Side-chain replacements in a minibinder against an outer membrane lipoprotein-sorting protein

The target was an outer membrane lipoprotein-sorting protein from Verrucomicrobiota, possibly a single domain of it.

Target sequence: MKNQLRILILTMIATGLSAVAWSAESEEEIIQSTIELARSYIGPDEKLDALESIHYKGSLLYSSGDLGTIEMVYQKPMRHRMVAVIGERREVSVLDGSEGWTTFERVVDSVPLSMEIFDPIRILIMQSSVREAFSFFRKPDTRNGDITYEGKEIVNGRECVILTYHHGDGIAYQRFIDAESGQVHRTLDSKGVEYLEEGELIVDGLRFPKKMVSTFSTAIGSQSMEFAYSSIDLNKKLPESDFVMPLP

Starting binder sequence: DIKEIVDAIIEDIYKNYGNFNKYLKFVKKMLKEVEEDDDDDDDDDEKELNYLIAFLILIYIFFL

Computed backbone of the complex, before any changes:
């Protein structure tokens, strides 16, 4: 009886260890195969890895109305520029490495109406967006970068693998990736904004969404804005002067 | 009411992300200037309020 109990306990422990080890390998295999699938949906690895600049141009739509235009540039190393023209005003926002700023200006003469330098938290968020623009589903290239598997969920009738991309400092992007195609159907960021991708633009053999619908909740209901892209330019770098803060 | 939407977005940003407080005070000043520059054309006022909402949403999406 004592020997049978020892054999039973050892058998149960060994079986439990094998199940835990098998489960851990299965999750890592799911993560890696999902990354490969999601990247293949966009295009060839060598083209993704060779990107140095991505320049989006499009329209901003709110309440079914076209309110203005937006340009967004992501550029290595660690640079971002956003220009929104809405009515008589232009907002320019820039990240240059570890510094960032924003201005409002009049469209007619480009005279600055205000300027603000971003605090460290805003810089971390902007840096994470540059990492997301160039990582193409690989682990964020930062000290505490990580990917976690959250399971599976049905989104718009499609089975999705859910991966969370951690940048540290409470900044994360949770992506819902079609388990068959590799298409991202939904992204949820750490502040609760939902991003839905629709349509496609093919640029140099790379697949980008034609439209992105951003949705978030307020105390009085949900708000949404549409980004409808007209063009995407690859590797057309902006000059360094476009990222320099304007001085009086 | 569009003004209520503006106020709700500003309040949400302020409560949850207080680091943008100076920026939100500037946007509130712009909203007040739009309201005081009323020339009895309600369509123009609604359009200006939608412009302010669009700027606030961009801040929310990209910087919070």
């Amino acid at each position: 009886m004592k020997n049978q109990l020892r054999i039973l306990i050892l058998t149960m422990i060994a079986t439990g260890l094998s199940a835990v080890a098998w489960s851990a390998e299965s999750e890592e295999e799911i993560i890696q195969s999902t990354i490969e699938l999601a990247r293949s949906y966009i295009g060839p690895d060598e083209k993704l890895d060779a990107l140095e600049s991505i320049h989006y141009k499009g329209s901003l739509l709110y309440s079914s109305g076209d309110l203005g235009t937006i340009e967004m540039v992501y550029q290595k190393p660690m640079r971002h520029r956003m220009v929104a023209v809405i009515g008589e005003r232009r907002e320019v926002s820039v990240l240059d490495g570890s510094e960032g700023w924003t201005t409002f200006e009049r469209v007619v003469d480009s005279v600055p109406l205000s300027m603000e330098i971003f605090d460290p938290i805003r810089i971390l968020i902007m840096q994470s967006s540059v990492r997301e623009a160039f990582s193409f589903f690989r682990k964020p290239d930062t000290r505490n970068g990580d990917i976690t598997y959250e399971g599976k969920e049905i989104v718009n009738g499609r089975e999705c693998v859910i991966l969370t991309y951690h940048h540290g400092d409470g900044i994360a992007y949770q992506r819902f990736i079609d388990a068959e195609s590799g298409q991202v159907h939904r992204t949820l960021d750490s502040k609760g904004v939902e991003y839905l991708e629709e349509g496609e633009l093919i640029v140099d053999g790379l697949r980008f969404p034609k439209k992105m619908v951003s949705t978030f909740s307020t105390a009085i209901g949900s708000q949404s804005m549409e980004f409808a892209y007209s063009s995407i330019d690859l590797n057309k770098k902006l000059p360094e002067s476009d990222f320099v803060m304007p001085l009086p | 009411d569009i003004k209520e939407i503006v106020d709700a977005i500003i309040e949400d940003i302020y409560k949850n992300y207080g680091n943008f407080n100076k920026y939100l005070k500037f946007v509130k000043k712009m909203l007040k200037e739009v309201e005081e520059d009323d020339d009895d054309d309600d369509d123009d006022d609604e359009k200006e309020l939608n412009y302010l909402i669009a700027f606030l949403i961009l801040i929310y999406i990209f910087f919070l």

All structures and binding outcomes below were predicted in silico rather than measured.

The first mutant combined Y60F and F63R. Binder Tyr60, in helix 3, lay against target Lys191, Val193 and Phe216, while Phe63, in the terminal loop, met target Met82, Ser93, Phe118 and Met126. The pair was expected to weaken binding, and the starting design remained the template. Phe60 kept its neighbours, whereas Arg63 hydrogen-bonded to Ser93 but lost Met126. A charge among largely nonpolar residues may have been costly, although the replacements were not separated.

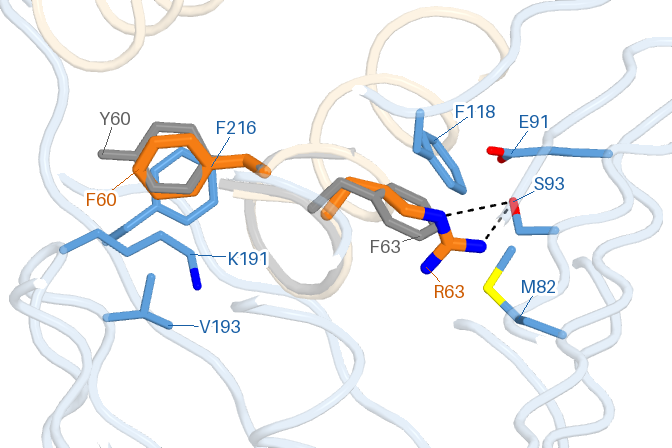
Y60F and F63R with target Met82, Ser93, Phe118, Lys191 and Phe216, showing old side chains in gray, new ones in orange and target residues in blue. Here and below, any dashes link polar atoms that lie close in one sampled model; the discussion ignores those that don't recur across predictions.

L64Y replaced the binder's terminal leucine, which rested against target Arg122 and Lys191. In the computational screen it was predicted to weaken binding and was set aside. Tyr64 only grazed target Ile125 and Lys191, and binder Phe63 lost its backbone hydrogen bond to Arg122, suggesting that the larger ring unsettled the loop.

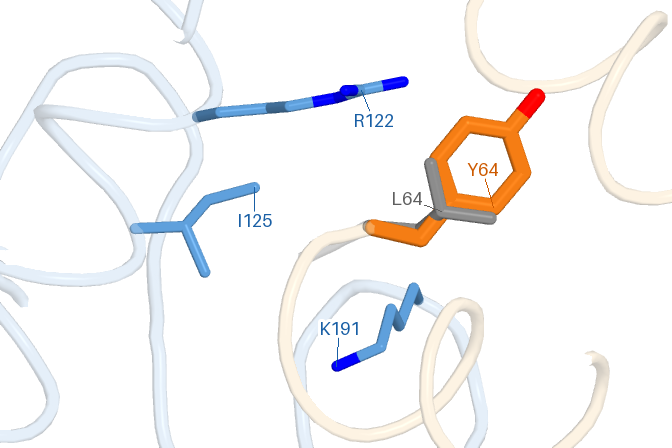
L64Y with target Arg122, Ile125 and Lys191.

I5M and F55Y were made together. Ile5, in binder helix 1, touched target Ile220 and Gln223; Phe55, in helix 3, sat among target Ile86, Arg89, Glu91 and Phe104. Modelled binding came out weaker than for the template, which was retained. Both positions kept their partners, and Tyr55 added hydrogen bonding to the target backbone, but binder Ala8, Ile61 and Phe62 lost contacts. Those losses may have outweighed the gains, with neither replacement individually implicated.

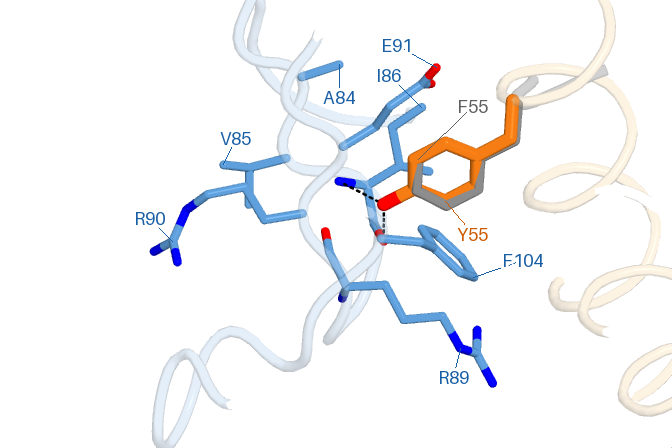
F55Y with target Ile86, Arg89, Glu91 and Phe104.

Y60R returned to the binder tyrosine beside target Lys191, Val193 and Phe216. Engineered into the template, it tightened predicted binding, and this mutant became the new template. Arg60 stayed against Phe216 and hydrogen-bonded to the backbone of Lys191. Arginine probably suited the site because its aliphatic stem could lie along the ring while its tip reached a backbone carbonyl.

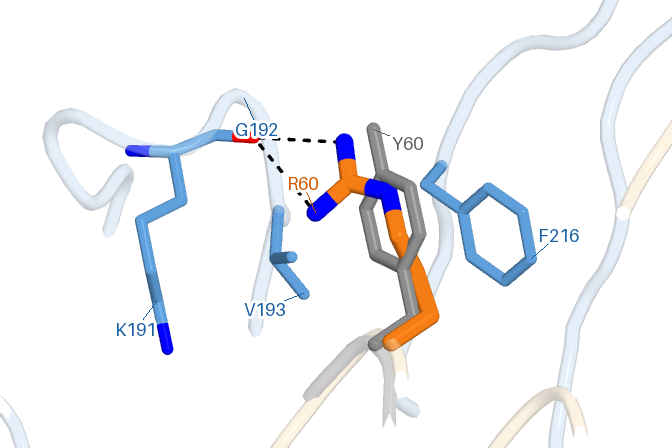
Y60R with target Lys191, Gly192, Val193 and Phe216.

I57M altered a helix 3 residue that contacted target Tyr62, Phe216 and Met225. It was expected to leave binding essentially as it was and was not adopted. Met57 kept these partners and also reached target Gln223 and Ser224, so either hydrophobic side chain apparently covered the patch adequately.

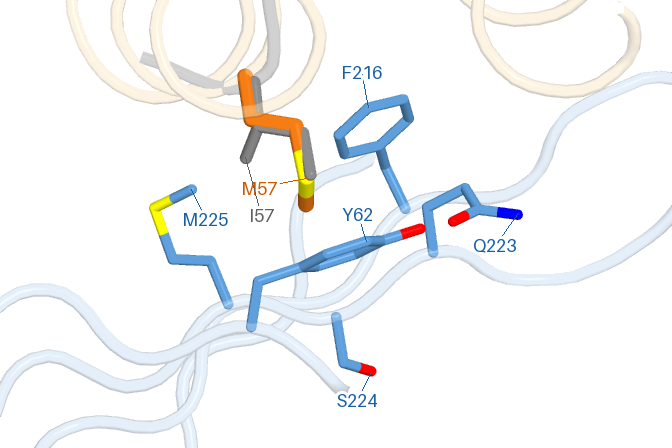
I57M with target Tyr62, Phe216, Gln223, Ser224 and Met225.

E33I replaced a helix 2 glutamate that only brushed target Arg89. The screen predicted little change in binding, and the template stood. Ile33 settled against target Phe104 and Leu113, while binder Tyr23 lost contact with target Thr102 and Glu116. The new hydrophobic contacts may have been offset by this rearrangement.

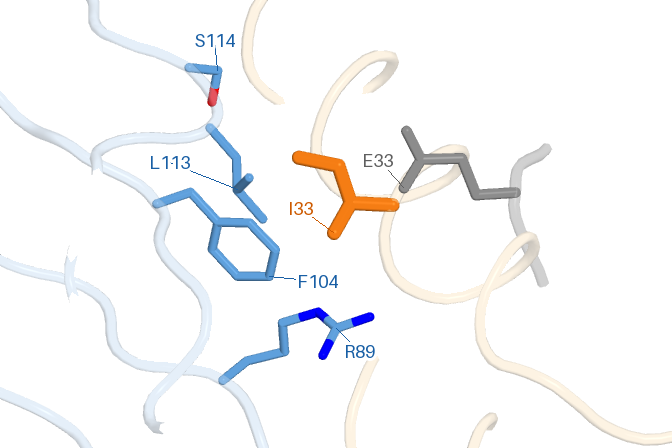
E33I with target Arg89, Phe104 and Leu113, with the old binder superposed on the new pose.

Y17K replaced a helix 1 tyrosine that lay against target Lys191 and hydrogen-bonded to its backbone. Computed binding came out far weaker than for the template, and the mutant was discarded. No reliable bound arrangement was found. Plausibly, lysine both sacrificed the ring's packing and brought a positive charge close to target Lys191 and Arg122.

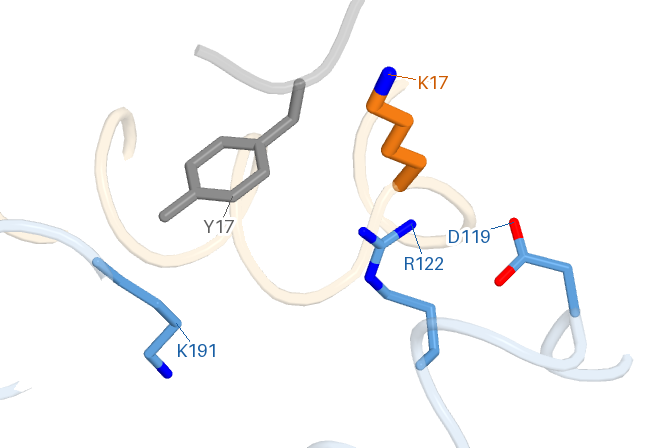
Y17K with target Asp119, Arg122 and Lys191, with the mutant superposed on the earlier pose.

F55A removed the binder ring lodged among target Ile86, Arg89, Glu91 and Phe104. Introduced into the template, it greatly loosened predicted binding and was rejected. The binder could no longer be placed with confidence. A methyl group could hardly fill the same space, which pointed to Phe55 as an anchor.

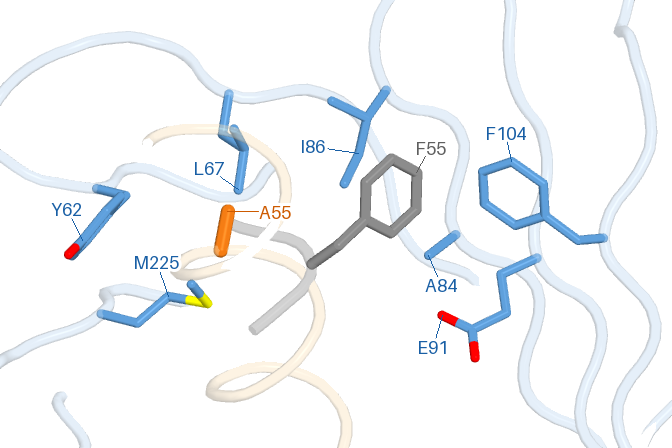
F55A with target Ala84, Ile86, Glu91 and Phe104.

M30W was paired with A54L. Met30, in binder helix 2, touched target Arg89, and Ala54, in helix 3, touched target Ile86. The combination was expected to weaken binding and was not kept. The binder took a different pose, in which Trp30 met target Arg89, Phe104 and Leu113 but Leu54 only skimmed target Tyr62 and Gln223. Added bulk at either position may have forced the shift.

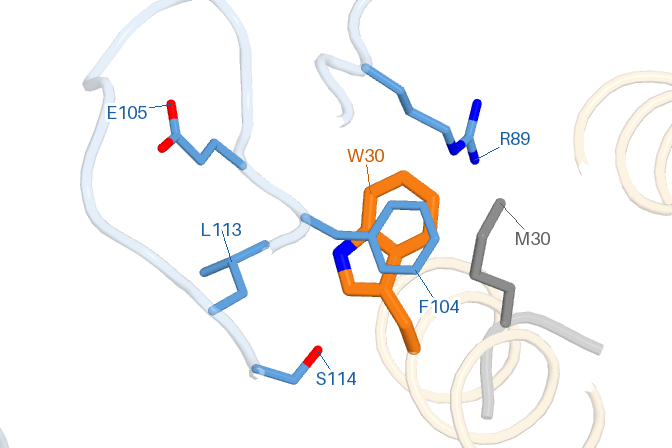
M30W with target Arg89, Phe104 and Leu113, with the old binder superposed on the new pose.

N21G changed a residue at the start of binder helix 2 that had no stable target contact. In the screen it was predicted to strengthen binding, and it joined Y60R in the template. Gly21 itself made only slight contact with target Glu116, but binder Asn16 gained a backbone hydrogen bond to target Lys191, and binder Tyr17 reached target Ile125. Glycine's backbone freedom may have helped the neighbouring segment settle.

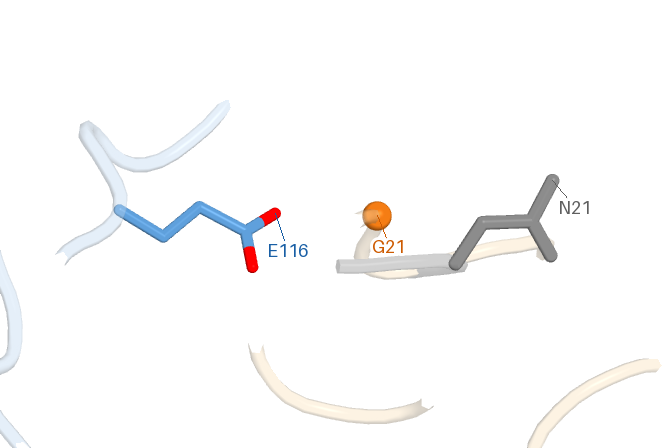
N21G with target Glu116, with the old binder superposed on the new pose.

D7E lengthened a helix 1 side chain that made no lasting contact with the target. With it, modelled binding came out weaker than for the template, so Asp7 stayed. Glu7 was equally detached, although binder Asn16 lost its hydrogen bond to target Lys191 and other contacts shifted. The contacts offered no direct explanation.

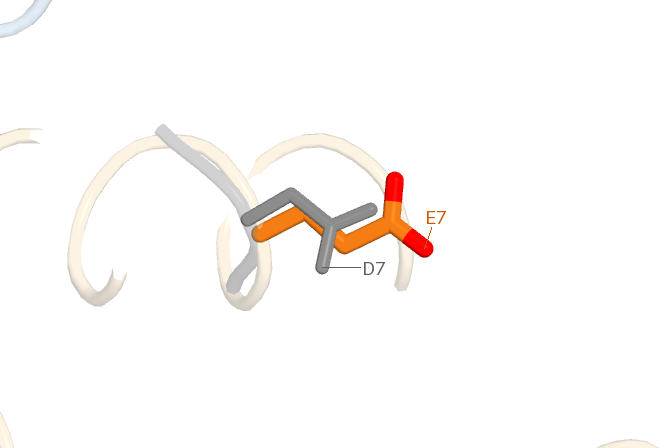
D7E, with no target residue near enough to be drawn.

D12I replaced a helix 1 aspartate in light contact with target Phe216, Ser217 and Thr218. Built into the template, it sharply loosened predicted binding and was dropped. No dependable complex emerged. The aspartate's modest contacts did not account for so large an effect, though a branched, nonpolar side chain may have fitted poorly beside this strand.

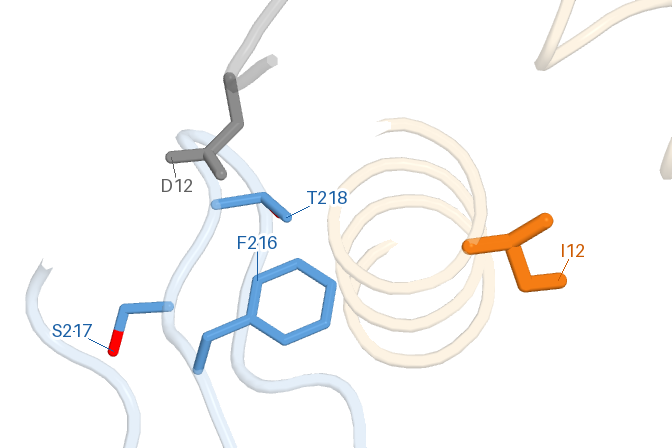
D12I with target Phe216, Ser217 and Thr218, with the mutant superposed on the earlier pose.

F63T revisited the binder's terminal loop, where Phe63 now lay against target Glu132, Tyr173, Arg175, Thr187 and Tyr195. It was expected to leave binding about the same, and the template was unchanged. Thr63 made only glancing contacts, while binder Phe62 gained target Met126. The loop seemed able to rearrange and compensate for the missing ring.

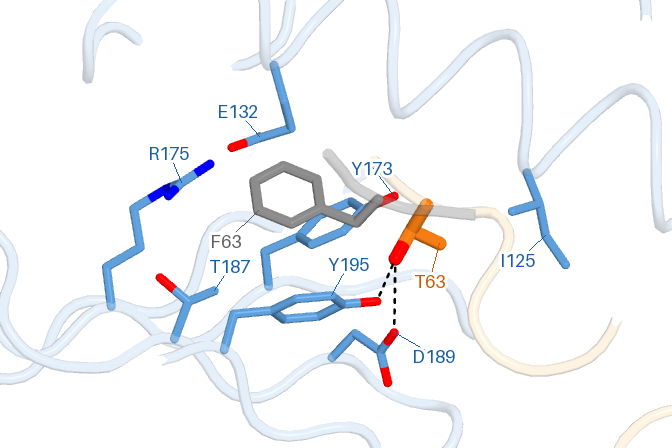
F63T with target Glu132, Tyr173, Arg175, Thr187 and Tyr195.

F62L replaced the adjacent binder phenylalanine, which rested on target Arg122 and Ile125. The screen predicted weaker binding, and Phe62 was retained. Leu62 contacted target Met82 instead, and binder Asn16 and Tyr17 lost their contacts with target Lys191. The broad ring probably held the loop against the target helix better than leucine could.

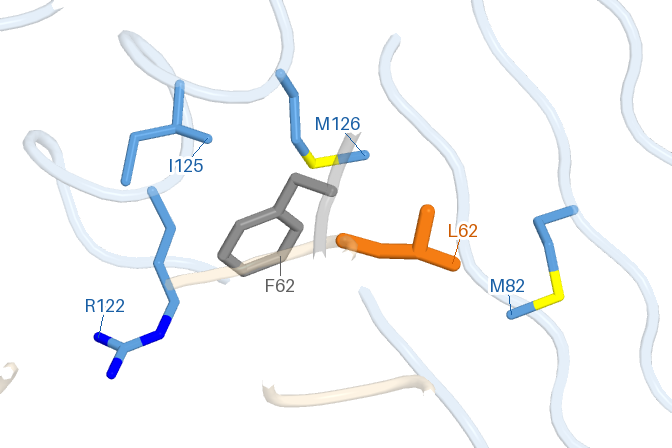
F62L with target Met82, Arg122, Ile125 and Met126.

E36D was combined with E48K. Glu36, in binder helix 2, had no persistent target contact, whereas Glu48, in helix 3, formed a salt bridge with target Arg89. Computed binding came out about equal to that of the template, which was kept. Neither new residue engaged the target, but binder Glu33 took over the salt bridge, perhaps cushioning the charge reversal.

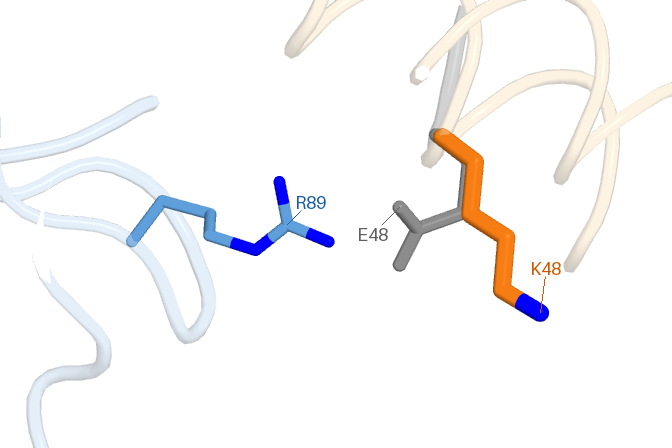
E48K with target Arg89.

K22E and Y23T changed neighbours in binder helix 2. Lys22 lightly touched target Glu116; Tyr23 hydrogen-bonded to target Glu91, lay against target Thr102 and Phe104, and made a backbone hydrogen bond to Glu116. Engineered into the template, the pair tightened predicted binding, and both were carried forward. Glu22 and Thr23 each made a backbone hydrogen bond to Glu116, and the threonine hydroxyl added another. An acidic side chain can accept hydrogen bonds from the free amides at the start of a helix, and such capping may explain the gain, though neither replacement was tested alone.

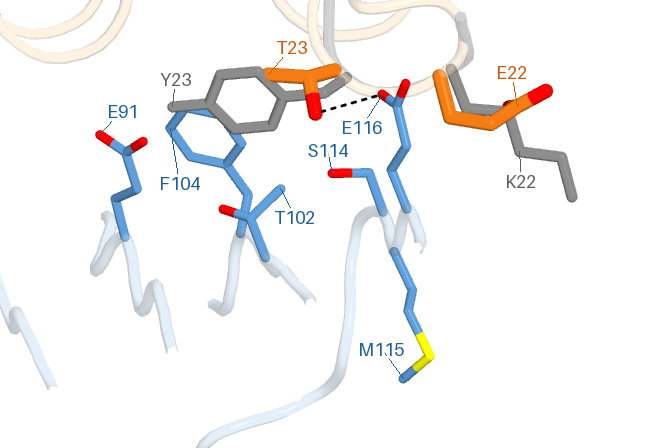
K22E and Y23T with target Glu91, Thr102, Phe104 and Glu116.

A54G removed a helix 3 methyl group that lay loosely near target Leu67, Ile86 and Met225. It was expected to leave binding much as it was and was not adopted. Gly54 kept the same faint contacts, suggesting that the methyl contributed little.

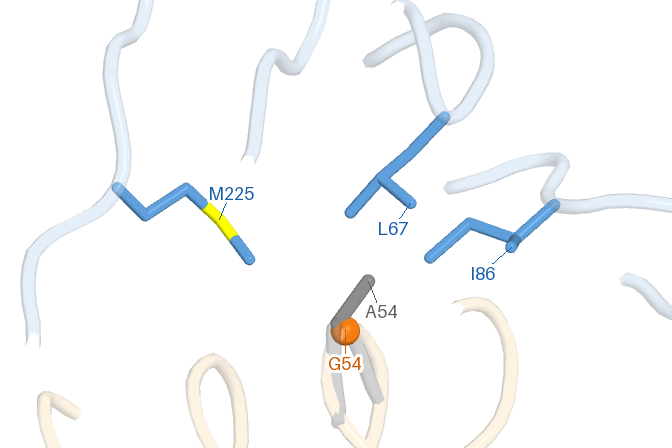
A54G with target Leu67, Ile86 and Met225.

I59W enlarged a helix 3 residue that scarcely reached target Glu91. In the screen it was predicted to leave binding roughly unchanged, so Ile59 remained. Trp59 lay against target Thr102, Phe118 and Arg122 and made a backbone hydrogen bond to Arg122. There was apparently room for the ring, but the contacts did not explain why it brought no benefit.

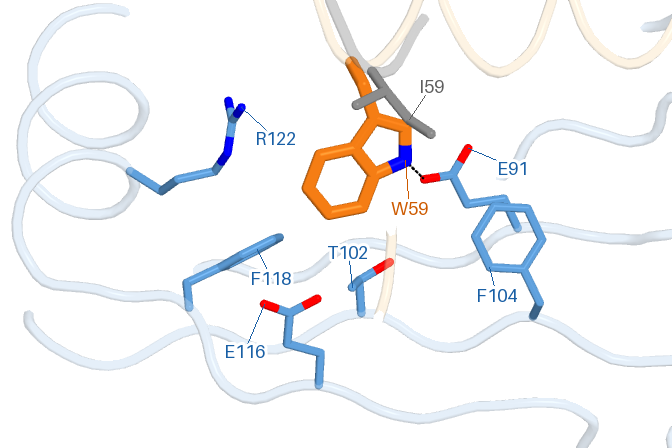
I59W with target Thr102, Phe118 and Arg122.

The best design thus carried N21G, K22E, Y23T and Y60R. It was predicted to bind far better than the starting design, through a confidently modelled interface.

Final binder sequence: DIKEIVDAIIEDIYKNYGNFGETLKFVKKMLKEVEEDDDDDDDDDEKELNYLIAFLILIRIFFL

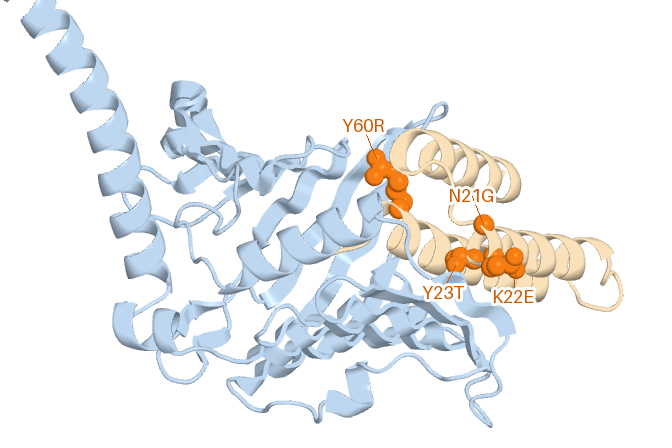
The final complex, with the target in pale blue, the binder in pale orange and side chains that differ from the start as orange spheres.

Taken together, the predictions favored a hydrophobic helix 3 laid against the target's strands, with binder Phe55 among target Ile86, Arg89, Glu91 and Phe104. Binder Tyr51, Ile57, Leu58 and Ile61 extended this surface over target Leu67, Tyr62, Met225 and Phe227, although only position 57 was varied, and it accepted methionine. Aromatic rings were preferred at binder positions 17 and 62, near target Ile125, as was aspartate at position 12, beside target Phe216. The favorable replacements supplied polar contacts: arginine at position 60 reached the backbone of target Lys191, and Gly21, Glu22 and Thr23 presented backbone groups and a hydroxyl to target Glu116.

The predictions argued most strongly against truncating Phe55, placing lysine at position 17 or placing isoleucine at position 12. They also disfavored tyrosine at position 64, glutamate at position 7 and joint enlargement of positions 30 and 54. Extra hydrophobic contact at positions 33, 57 or 59 brought no predicted gain.